The site on this bacterial dienelactone hydrolase domain-containing protein posed a mixed chemical problem. Acidic side chains lay beside hydrophobic ones and a few hydroxyl groups, so a binder had to cover greasy surface while compensating polar groups for the water they lost.

The target sequence: MPPGVTFHTSSTFDLRPFPRAELVYAGFSLGVLPAQKLAQARAGAQGARLFYSCVPVSEFGSAWPDGVPMQVHGMDADPIFAGEGDLDAARALVESTTTAELFLYPGDPHYFADSSLPSYDAAAAALLRHRTLAFLAIHPG

The starting binder, a 114-residue nanobody: DVQLQESGGGLVQAGGSLRLSCAASGSIWNALRAGWWRQAPGKEREFVARIIGYKLLLLADSVKGRFTISIDSAENTLALQMNRLKPEDTAVYYCFAYAYETYWGQGTQVTVSS

Structure prediction before any mutation:
């Protein structure tokens, strides 16, 4: 794939503020499944950013690939993220992977960073955006 | 608008089995995160099991090895097979499905007698 190629997803994460993240896979809720699959299996993955969900690494391989940075973002009281195994999966991933981070936000909405939804939390979304910029500044490839 | 309806609850002796079903008013199971929570009298709701995309299963530790979750595409239902039931499994069982909104069923009572 030539330089500047964006990854394919049903949910387009707008990377225009971050043009150097062309091989970073991003997934939102159910979109986490293809993002983790690609990041775990595709050679040359430069990172992953998972929002509102995380499934166990074992669903797509034996371990998270060495040197592939990644972040998981979710609300600490979100019944889906925190109560149905995703947070446990994220903690296990961070515990086994030095290049993985978990960011918890206070609250319970699932889609907290989508400004088109009633679940939108402006403070959490702003912090998530700040952390996105920091991630891409550090992991340019 | 999606409506969920549980069935298959009832009274069973310890060691027995029950199969719960959750019917949906539309074809929702193939693209959604769905599963079961339960609530015993006087206790908080407890996660039981969930399935994503027909394949990604997770069961709570308290039911692993005894319960199985599946989607029956032909019947358009979510199922929970409960084997080797214990009195501790006595609760109202609720199915759920997530899309943009959370949908819950009305609940079905499971009572396990010793």
């Amino acid at each position: 794939m030539p330089p500047g190629v964006t990854f394919h997803t049903s949910s387009t994460f707008d990377l225009r503020p971050f043009p150097r993240a062309e091989l970073v896979y991003a997934g939102f809720s159910l979109g986490v499944l293809p993002a983790q699959k690609l990041a775990q299996a595709r050679a040359g993955a430069q990172g992953a950013r998972l929002f509102y969900s995380c499934v166990p690494v074992s669903e797509f391989g034996s371990a998270w690939p060495d040197g592939v940075p990644m972040q998981v973002h979710g609300m600490d009281a979100d019944p889906i993220f925190a109560g149905e195994g995703d947070l446990d999966a994220a903690r296990a991933l961070v515990e086994s992977t030095t290049t993985a981070e978990l960011f918890l936000y206070p609250g319970d909405p699932h889609y907290f960073a989508d400004s088109s939804l009633p679940s939108y939390d402006a403070a959490a979304a702003a912090l998530l955006r700040h952390r996105t910029l920091a991630f891409l500044a550090i992991h340019p490839g | 608008d999606v409506q969920l309806q549980e069935s298959g609850g009832g009274l069973v002796q310890a060691g027995g089995s029950l199969r719960l079903s959750c019917a949906a008013s539309g074809s929702i199971w193939n693209a959604l995160r769905a599963g079961w929570w339960r609530q015993a009298p006087g206790k908080e709701r407890e996660f039981v099991a969930r399935i994503i995309g027909y394949k990604l299963l997770l069961l709570a530790d308290s039911v692993k090895g005894r319960f199985t979750i599946s989607i029956d595409s032909a019947e358009n239902t979510l199922a929970l097979q409960m084997n080797r039931l214990k009195p501790e499994d006595t609760a109202v069982y609720y199915c759920f499905a997530y899309a943009y909104e959370t949908y819950w069923g009305q609940g079905t009572q499971v009572t396990v007698s010793s």

Numbering runs sequentially along each chain and follows no antibody scheme. All structures were predicted, and all binding changes were computed from them rather than measured.

At the start, each of the binder's three recognition loops reached the target. Arg33 in CDR1 formed salt bridges with target Glu84 and Asp86, Leu56 in CDR2 lay against target Leu33 and Glu59, and Tyr98 in CDR3 rested on target Ile80. The binder's Trp37, Phe47 and Phe96 gathered around target Glu84.

## Mutant 1: position 100

After the replacement of tyrosine 100 to leucine, predicted binding appeared unchanged. Both side chains only grazed target Tyr111, suggesting that the ring at this CDR3 position contributed little.

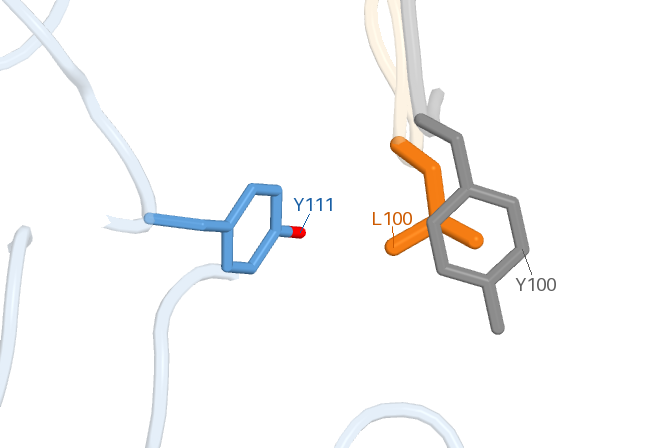
Tyrosine 100 to leucine beside target Tyr111, with the old side chain gray, the new one orange and the target blue. Here and below, any dashes link polar atoms that lie close in one sampled model; the text goes by what most predictions agree on, which may be fewer bonds.

## Mutant 2: position 100

Changing tyrosine 100 to phenylalanine was a probable wash in the model. Without its hydroxyl, the ring still just brushed target Tyr111. Binder Tyr98 gained contacts with target His110 and Tyr111, including a hydrogen bond to the latter, while binder Ala99 lost its own bond there.

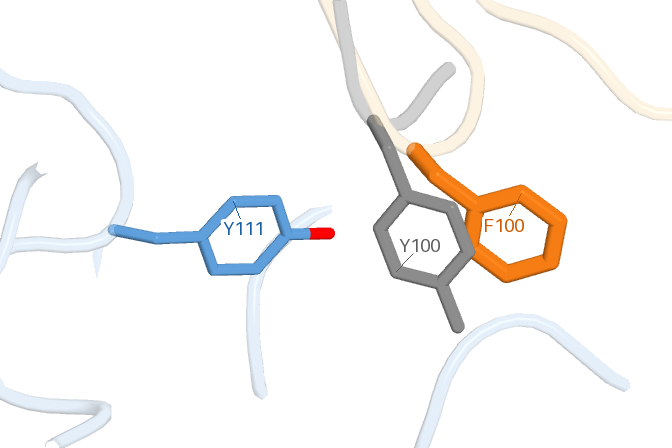
Tyrosine 100 to phenylalanine beside target Tyr111.

## Mutant 3: positions 50 and 58

The mutant carrying arginine 50 to tryptophan and leucine 58 to glutamine showed far poorer predicted binding. In CDR2, Arg50 had skimmed target Val55 and Glu84, and Leu58 had rested on target Gly85. The mutant could not be placed reliably. Trading a positive charge for bulk near an acid may have hurt, but neither replacement was tested alone.

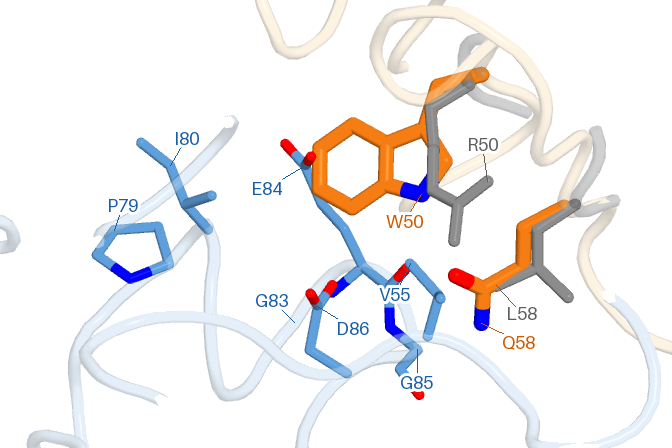
Arginine 50 to tryptophan and leucine 58 to glutamine, laid onto the earlier pose near target Val55, Glu84 and Gly85.

## Mutant 4: position 58

Grafting leucine 58 to arginine onto the best design so far, still the starting nanobody, left its modelled grip about the same. Packing against target Gly85 gave way to a salt bridge with target Asp88, apparently an even trade.

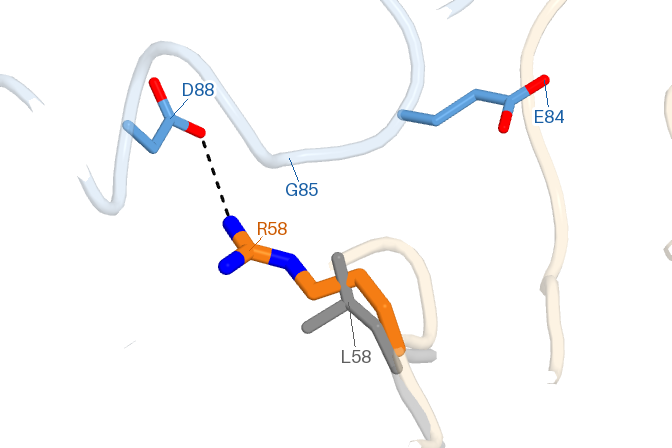
Leucine 58 to arginine near target Glu84, Gly85 and Asp88.

## Mutant 5: positions 33 and 96

Arginine 33 to histidine with phenylalanine 96 to arginine deserved a look, because predicted binding hardly moved. His33 gave up both salt bridges, but hydrogen-bonded to target Ser29 and touched target Leu30 and Ile80. Meanwhile, Arg96 in CDR3 paired with target Glu84, and binder Arg50 with target Glu84 and Asp86. These arginines plausibly took over the job of balancing the acids.

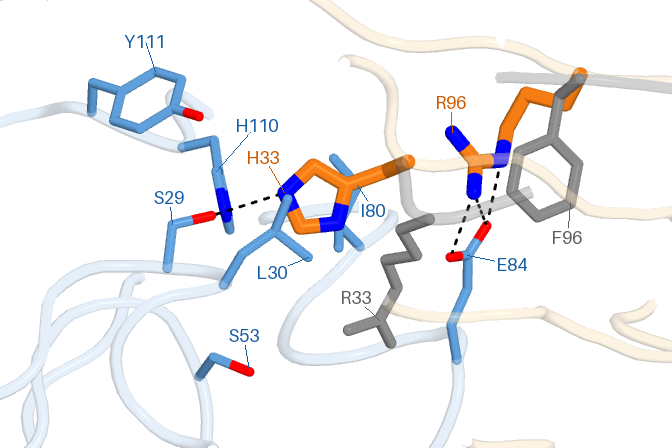
Arginine 33 to histidine and phenylalanine 96 to arginine near target Ser29, Leu30, Ile80 and Glu84.

## Mutant 6: positions 33, 98 and 100

This mutant combined arginine 33 to leucine, tyrosine 98 to phenylalanine and tyrosine 100 to leucine. Judged against the best design so far, its computed hold was far looser. No dependable pose emerged. Leucine could not reproduce the salt bridges of binder Arg33, making that replacement the likeliest suspect.

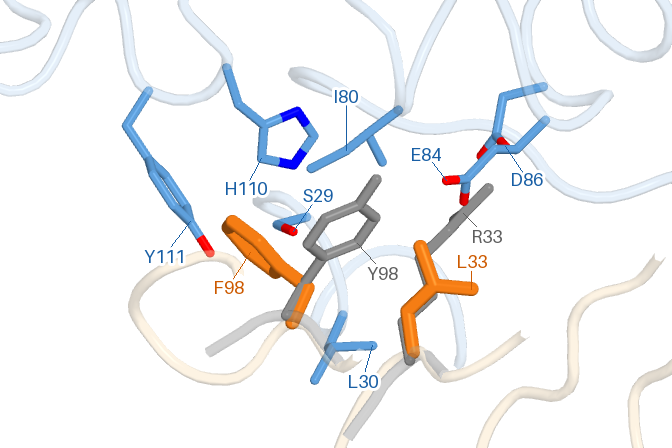
Arginine 33 to leucine and tyrosine 98 to phenylalanine, laid onto the earlier pose near target Ile80, Glu84 and Asp86.

## Mutant 7: position 33

After arginine 33 to leucine alone, predicted binding fell sharply. Again the binder found no settled position, so this replacement was enough to do the damage. Hydrophobic bulk apparently could not substitute for a charge facing target Glu84 and Asp86.

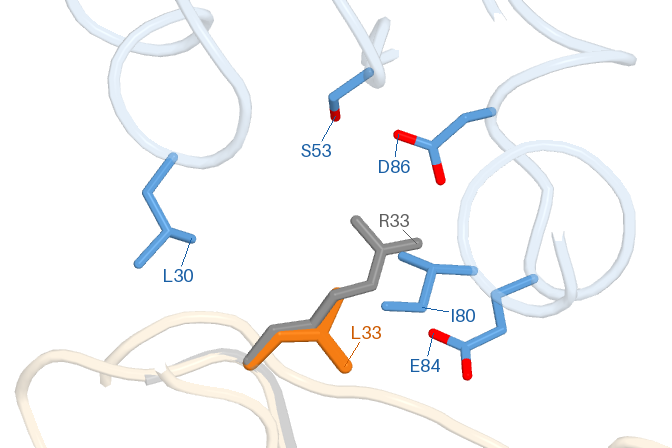
Arginine 33 to leucine, laid onto the earlier pose near target Ile80, Glu84 and Asp86.

## Mutant 8: positions 32, 56 and 99

Together, leucine 32 to glycine, leucine 56 to aspartate and alanine 99 to methionine amounted to a predicted impairment. Binder Leu32 had grazed target Leu30, and the backbone of binder Ala99 had bonded to target Tyr111. The new contacts were uncertain, though Asp56 would probably have suited its predecessor's target neighbours badly, since Leu33 is greasy and Glu59 shares its charge.

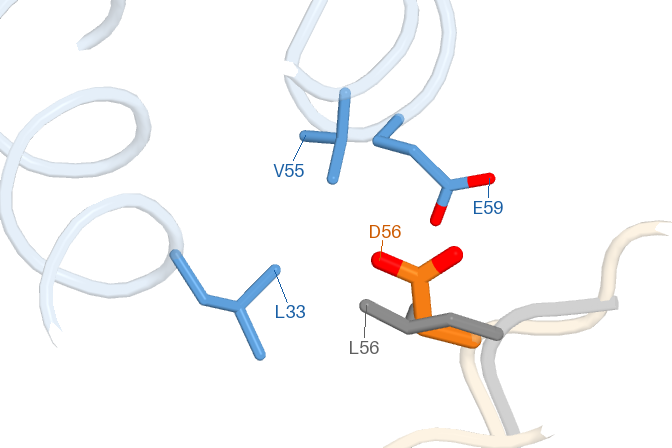
Leucine 56 to aspartate near target Leu33, Val55 and Glu59.

## Mutant 9: position 32

The leucine 32 to glutamate mutant showed better predicted binding. Where leucine had scarcely reached target Leu30, this CDR1 glutamate packed against it and hydrogen-bonded to its backbone, as well as to target Ser29 and Tyr111. A cluster of hydrogen-bond donors can welcome a carboxylate even in an acidic site, which likely explained the gain.

Binder Tyr98 and Tyr100 also gained packing, while binder Trp37 and Ala99 each lost a hydrogen bond. Glu32 was carried forward.

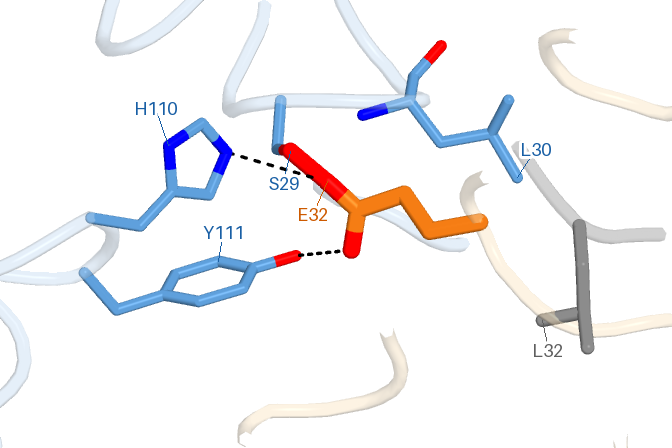
Leucine 32 to glutamate near target Ser29, Leu30 and Tyr111.

## Mutant 10: position 98

Introducing tyrosine 98 to glutamate into the best design so far greatly loosened its predicted grip. The ring had lain against target Ile80, His110 and Tyr111, and the mutant had no trustworthy pose. This patch seemingly needed nonpolar cover that a carboxylate could not supply.

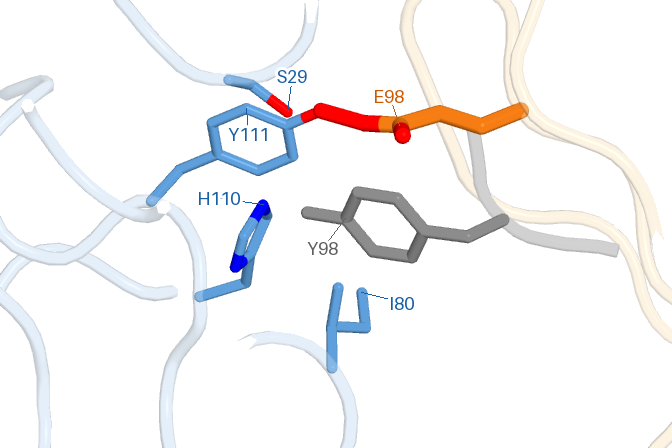
Tyrosine 98 to glutamate near target Ile80, His110 and Tyr111.

## Mutant 11: positions 32, 98 and 100

The combination of glutamate 32 to aspartate, tyrosine 98 to glycine and tyrosine 100 to glutamine was instructive, because it impaired modelled binding. Asp32, one carbon shorter, lost glutamate's hydrogen bonds, and Gly98 kept no lasting contact, although Gln100 still met target Tyr111. Binder Arg33 lost target Ser53 and Asp86, while binder Arg50 gained salt bridges to target Glu84 and Asp86. Lost reach at 32 and lost packing at 98 could both have mattered.

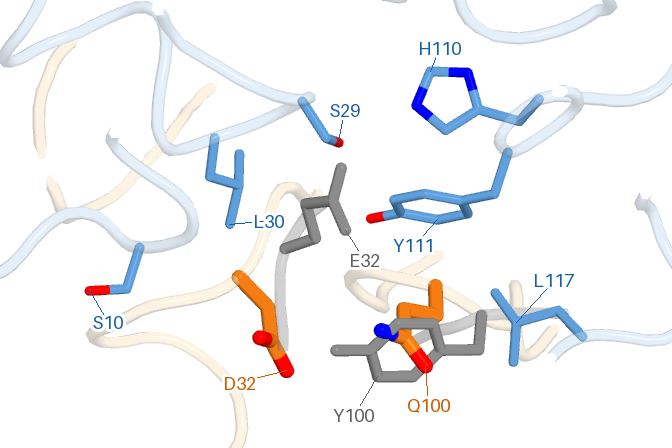
Glutamate 32 to aspartate and tyrosine 100 to glutamine near target Ser29, Leu30 and Tyr111.

## Mutant 12: positions 33, 96 and 100

With arginine 33 to glycine, phenylalanine 96 to tyrosine and tyrosine 100 to leucine, the expected hold was much looser than that of the best design so far. The model offered no reliable placement. Removing the arginine that engaged target Ser53, Ile80, Glu84 and Asp86 was a plausible cause, though the other replacements may have contributed.

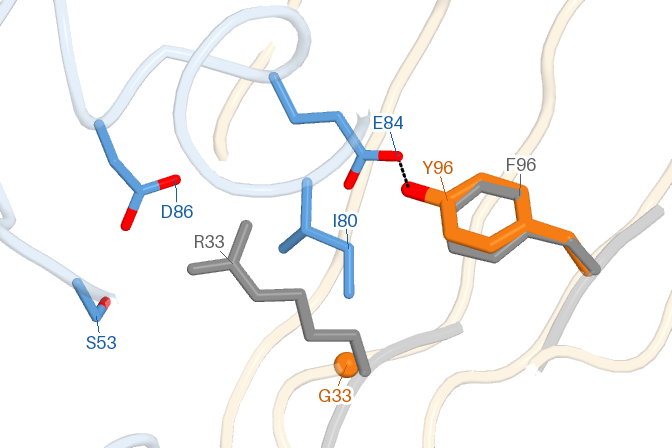
Arginine 33 to glycine and phenylalanine 96 to tyrosine near target Ser53, Ile80, Glu84 and Asp86.

## Mutant 13: positions 56 and 98

After leucine 56 to valine and tyrosine 98 to leucine, predicted binding improved. Val56 kept the same target partners, Leu33, Val55 and Glu59, while Leu98 retained target Ile80 and Tyr111 but released His110. Binder Trp37 regained its hydrogen bond to target Glu84, and binder Tyr100 lost its packing. These contacts did not clearly explain the gain. Both replacements were kept.

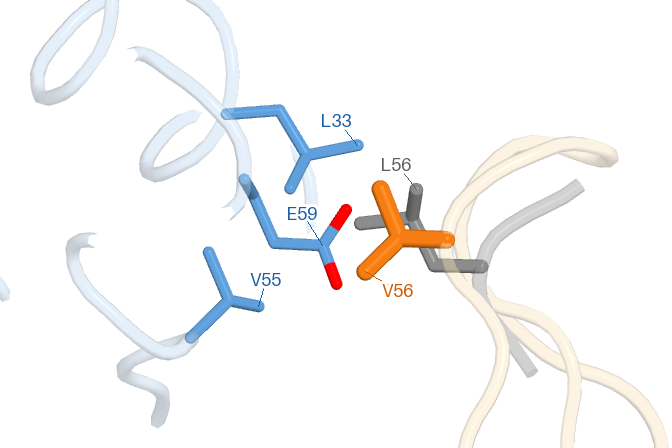
Leucine 56 to valine near target Leu33, Val55 and Glu59.

## Mutant 14: positions 30, 52 and 100

Combining asparagine 30 to serine, isoleucine 52 to phenylalanine and tyrosine 100 to leucine was predicted to be a wash. In CDR2, Ile52 had touched only target Leu33, whereas Phe52 also reached target Ser29, Leu30, Ser53 and Val55. Binder positions 30 and 100 made little or no contact either way. Broader contact did not guarantee a better design, and nothing was kept.

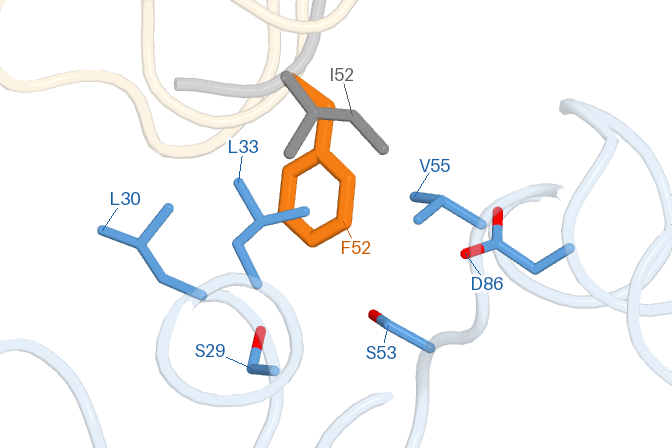
Isoleucine 52 to phenylalanine near target Ser29, Leu30, Leu33, Ser53 and Val55.

## Mutant 15: positions 32 and 33

The mutant with glutamate 32 to tyrosine and arginine 33 to histidine showed much poorer computed binding. It removed two charged CDR1 anchors and yielded no credible pose. His33 had been tolerated alongside binder Arg96, so that arginine's absence may have mattered, as may the loss of glutamate's bonds to target Ser29 and Tyr111.

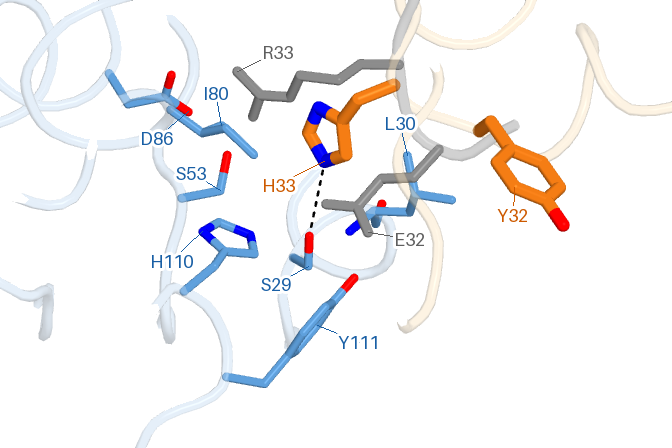
Glutamate 32 to tyrosine and arginine 33 to histidine near target Ser29, Asp86 and Tyr111.

## Mutant 16: positions 52, 99 and 100

Adding isoleucine 52 to phenylalanine, alanine 99 to lysine and tyrosine 100 to leucine to the best design so far tightened its predicted grip. Phe52 again spread over the patch around target Leu33. Lys99, like the alanine, made no persistent contact, Leu100 only brushed target Tyr111, and binder Trp37 lost its hydrogen bond.

The contacts did not explain why this mutant outdid mutant 14. Lysine might have attracted the acidic site from a distance, but it was never tested alone. All three replacements were carried forward.

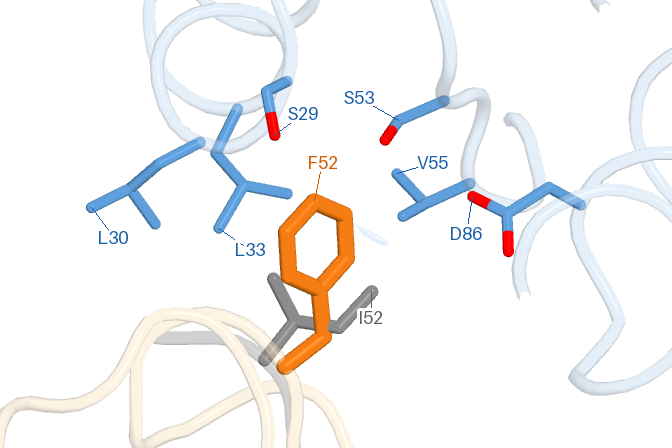
Isoleucine 52 to phenylalanine near target Leu30, Leu33 and Val55.

## Mutant 17: positions 33, 53 and 58

Arginine 33 to leucine, glycine 53 to arginine and leucine 58 to tyrosine merited attention, because together they severely impaired predicted binding. Binder Gly53 and Leu58 had made only glancing contacts, and the new arrangement was unresolved. Leucine at 33 had already failed alone, so lost salt bridges were again a likely cause.

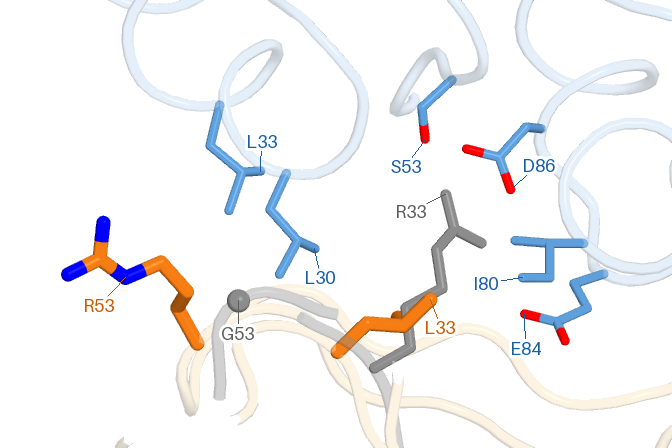
Arginine 33 to leucine and glycine 53 to arginine, laid onto the earlier pose near target Leu30, Leu33, Glu84 and Asp86.

## Mutant 18: position 53

With glycine 53 to tyrosine, the modelled hold was looser than that of the best design so far. This CDR2 glycine had lightly touched target Leu30 and Leu33, and tyrosine packed against the former. That contact did not account for the loss; perhaps the loop needed glycine's small size or backbone freedom.

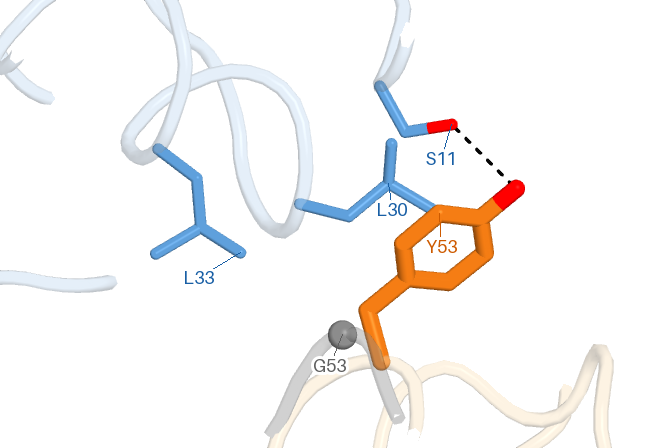
Glycine 53 to tyrosine near target Ser11, Leu30 and Leu33.

## What the target wanted

Mutant 16 was the best design overall, with a confidently modelled interface and far better predicted binding than the start. It carried Glu32, Phe52, Val56, Leu98, Lys99 and Leu100.

Its sequence: DVQLQESGGGLVQAGGSLRLSCAASGSIWNAERAGWWRQAPGKEREFVARIFGYKVLLLADSVKGRFTISIDSAENTLALQMNRLKPEDTAVYYCFALKLETYWGQGTQVTVSS

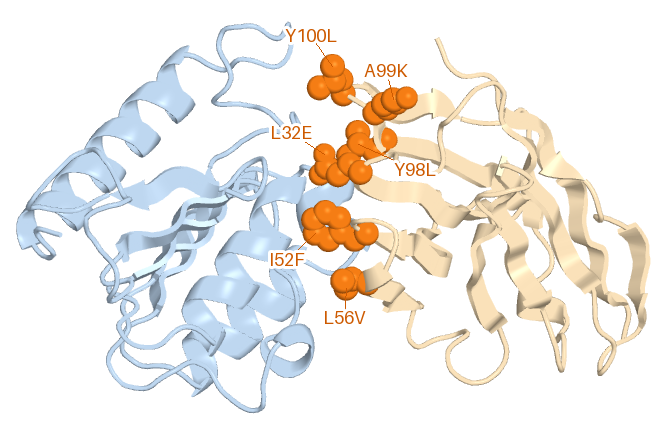
The final complex, with the target pale blue, the binder pale orange and the side chains that differ from the start as orange spheres.

The predictions favored neighbouring opposite charges in CDR1: glutamate at 32, long enough to reach target Ser29 and Tyr111, and arginine at 33, paired with target Glu84 and Asp86. Around these they favored hydrophobic cover, with Phe52 and Val56 over target Leu33 and Val55, and Leu98 on target Ile80, although those three arrived only in combinations. The binder's aromatic Trp37, Phe47 and Phe96 remained against target Gly83 and Glu84, and its Arg50 bonded to the latter's backbone. Position 100 was comparatively permissive.

The predictions disfavored removing binder Arg33 without another positive charge to take over, placing an acid at 98, and putting a bulky ring at 53. Less certainly, because the evidence came from combined replacements, they also argued against aspartate at 32 or 56 and tryptophan at 50.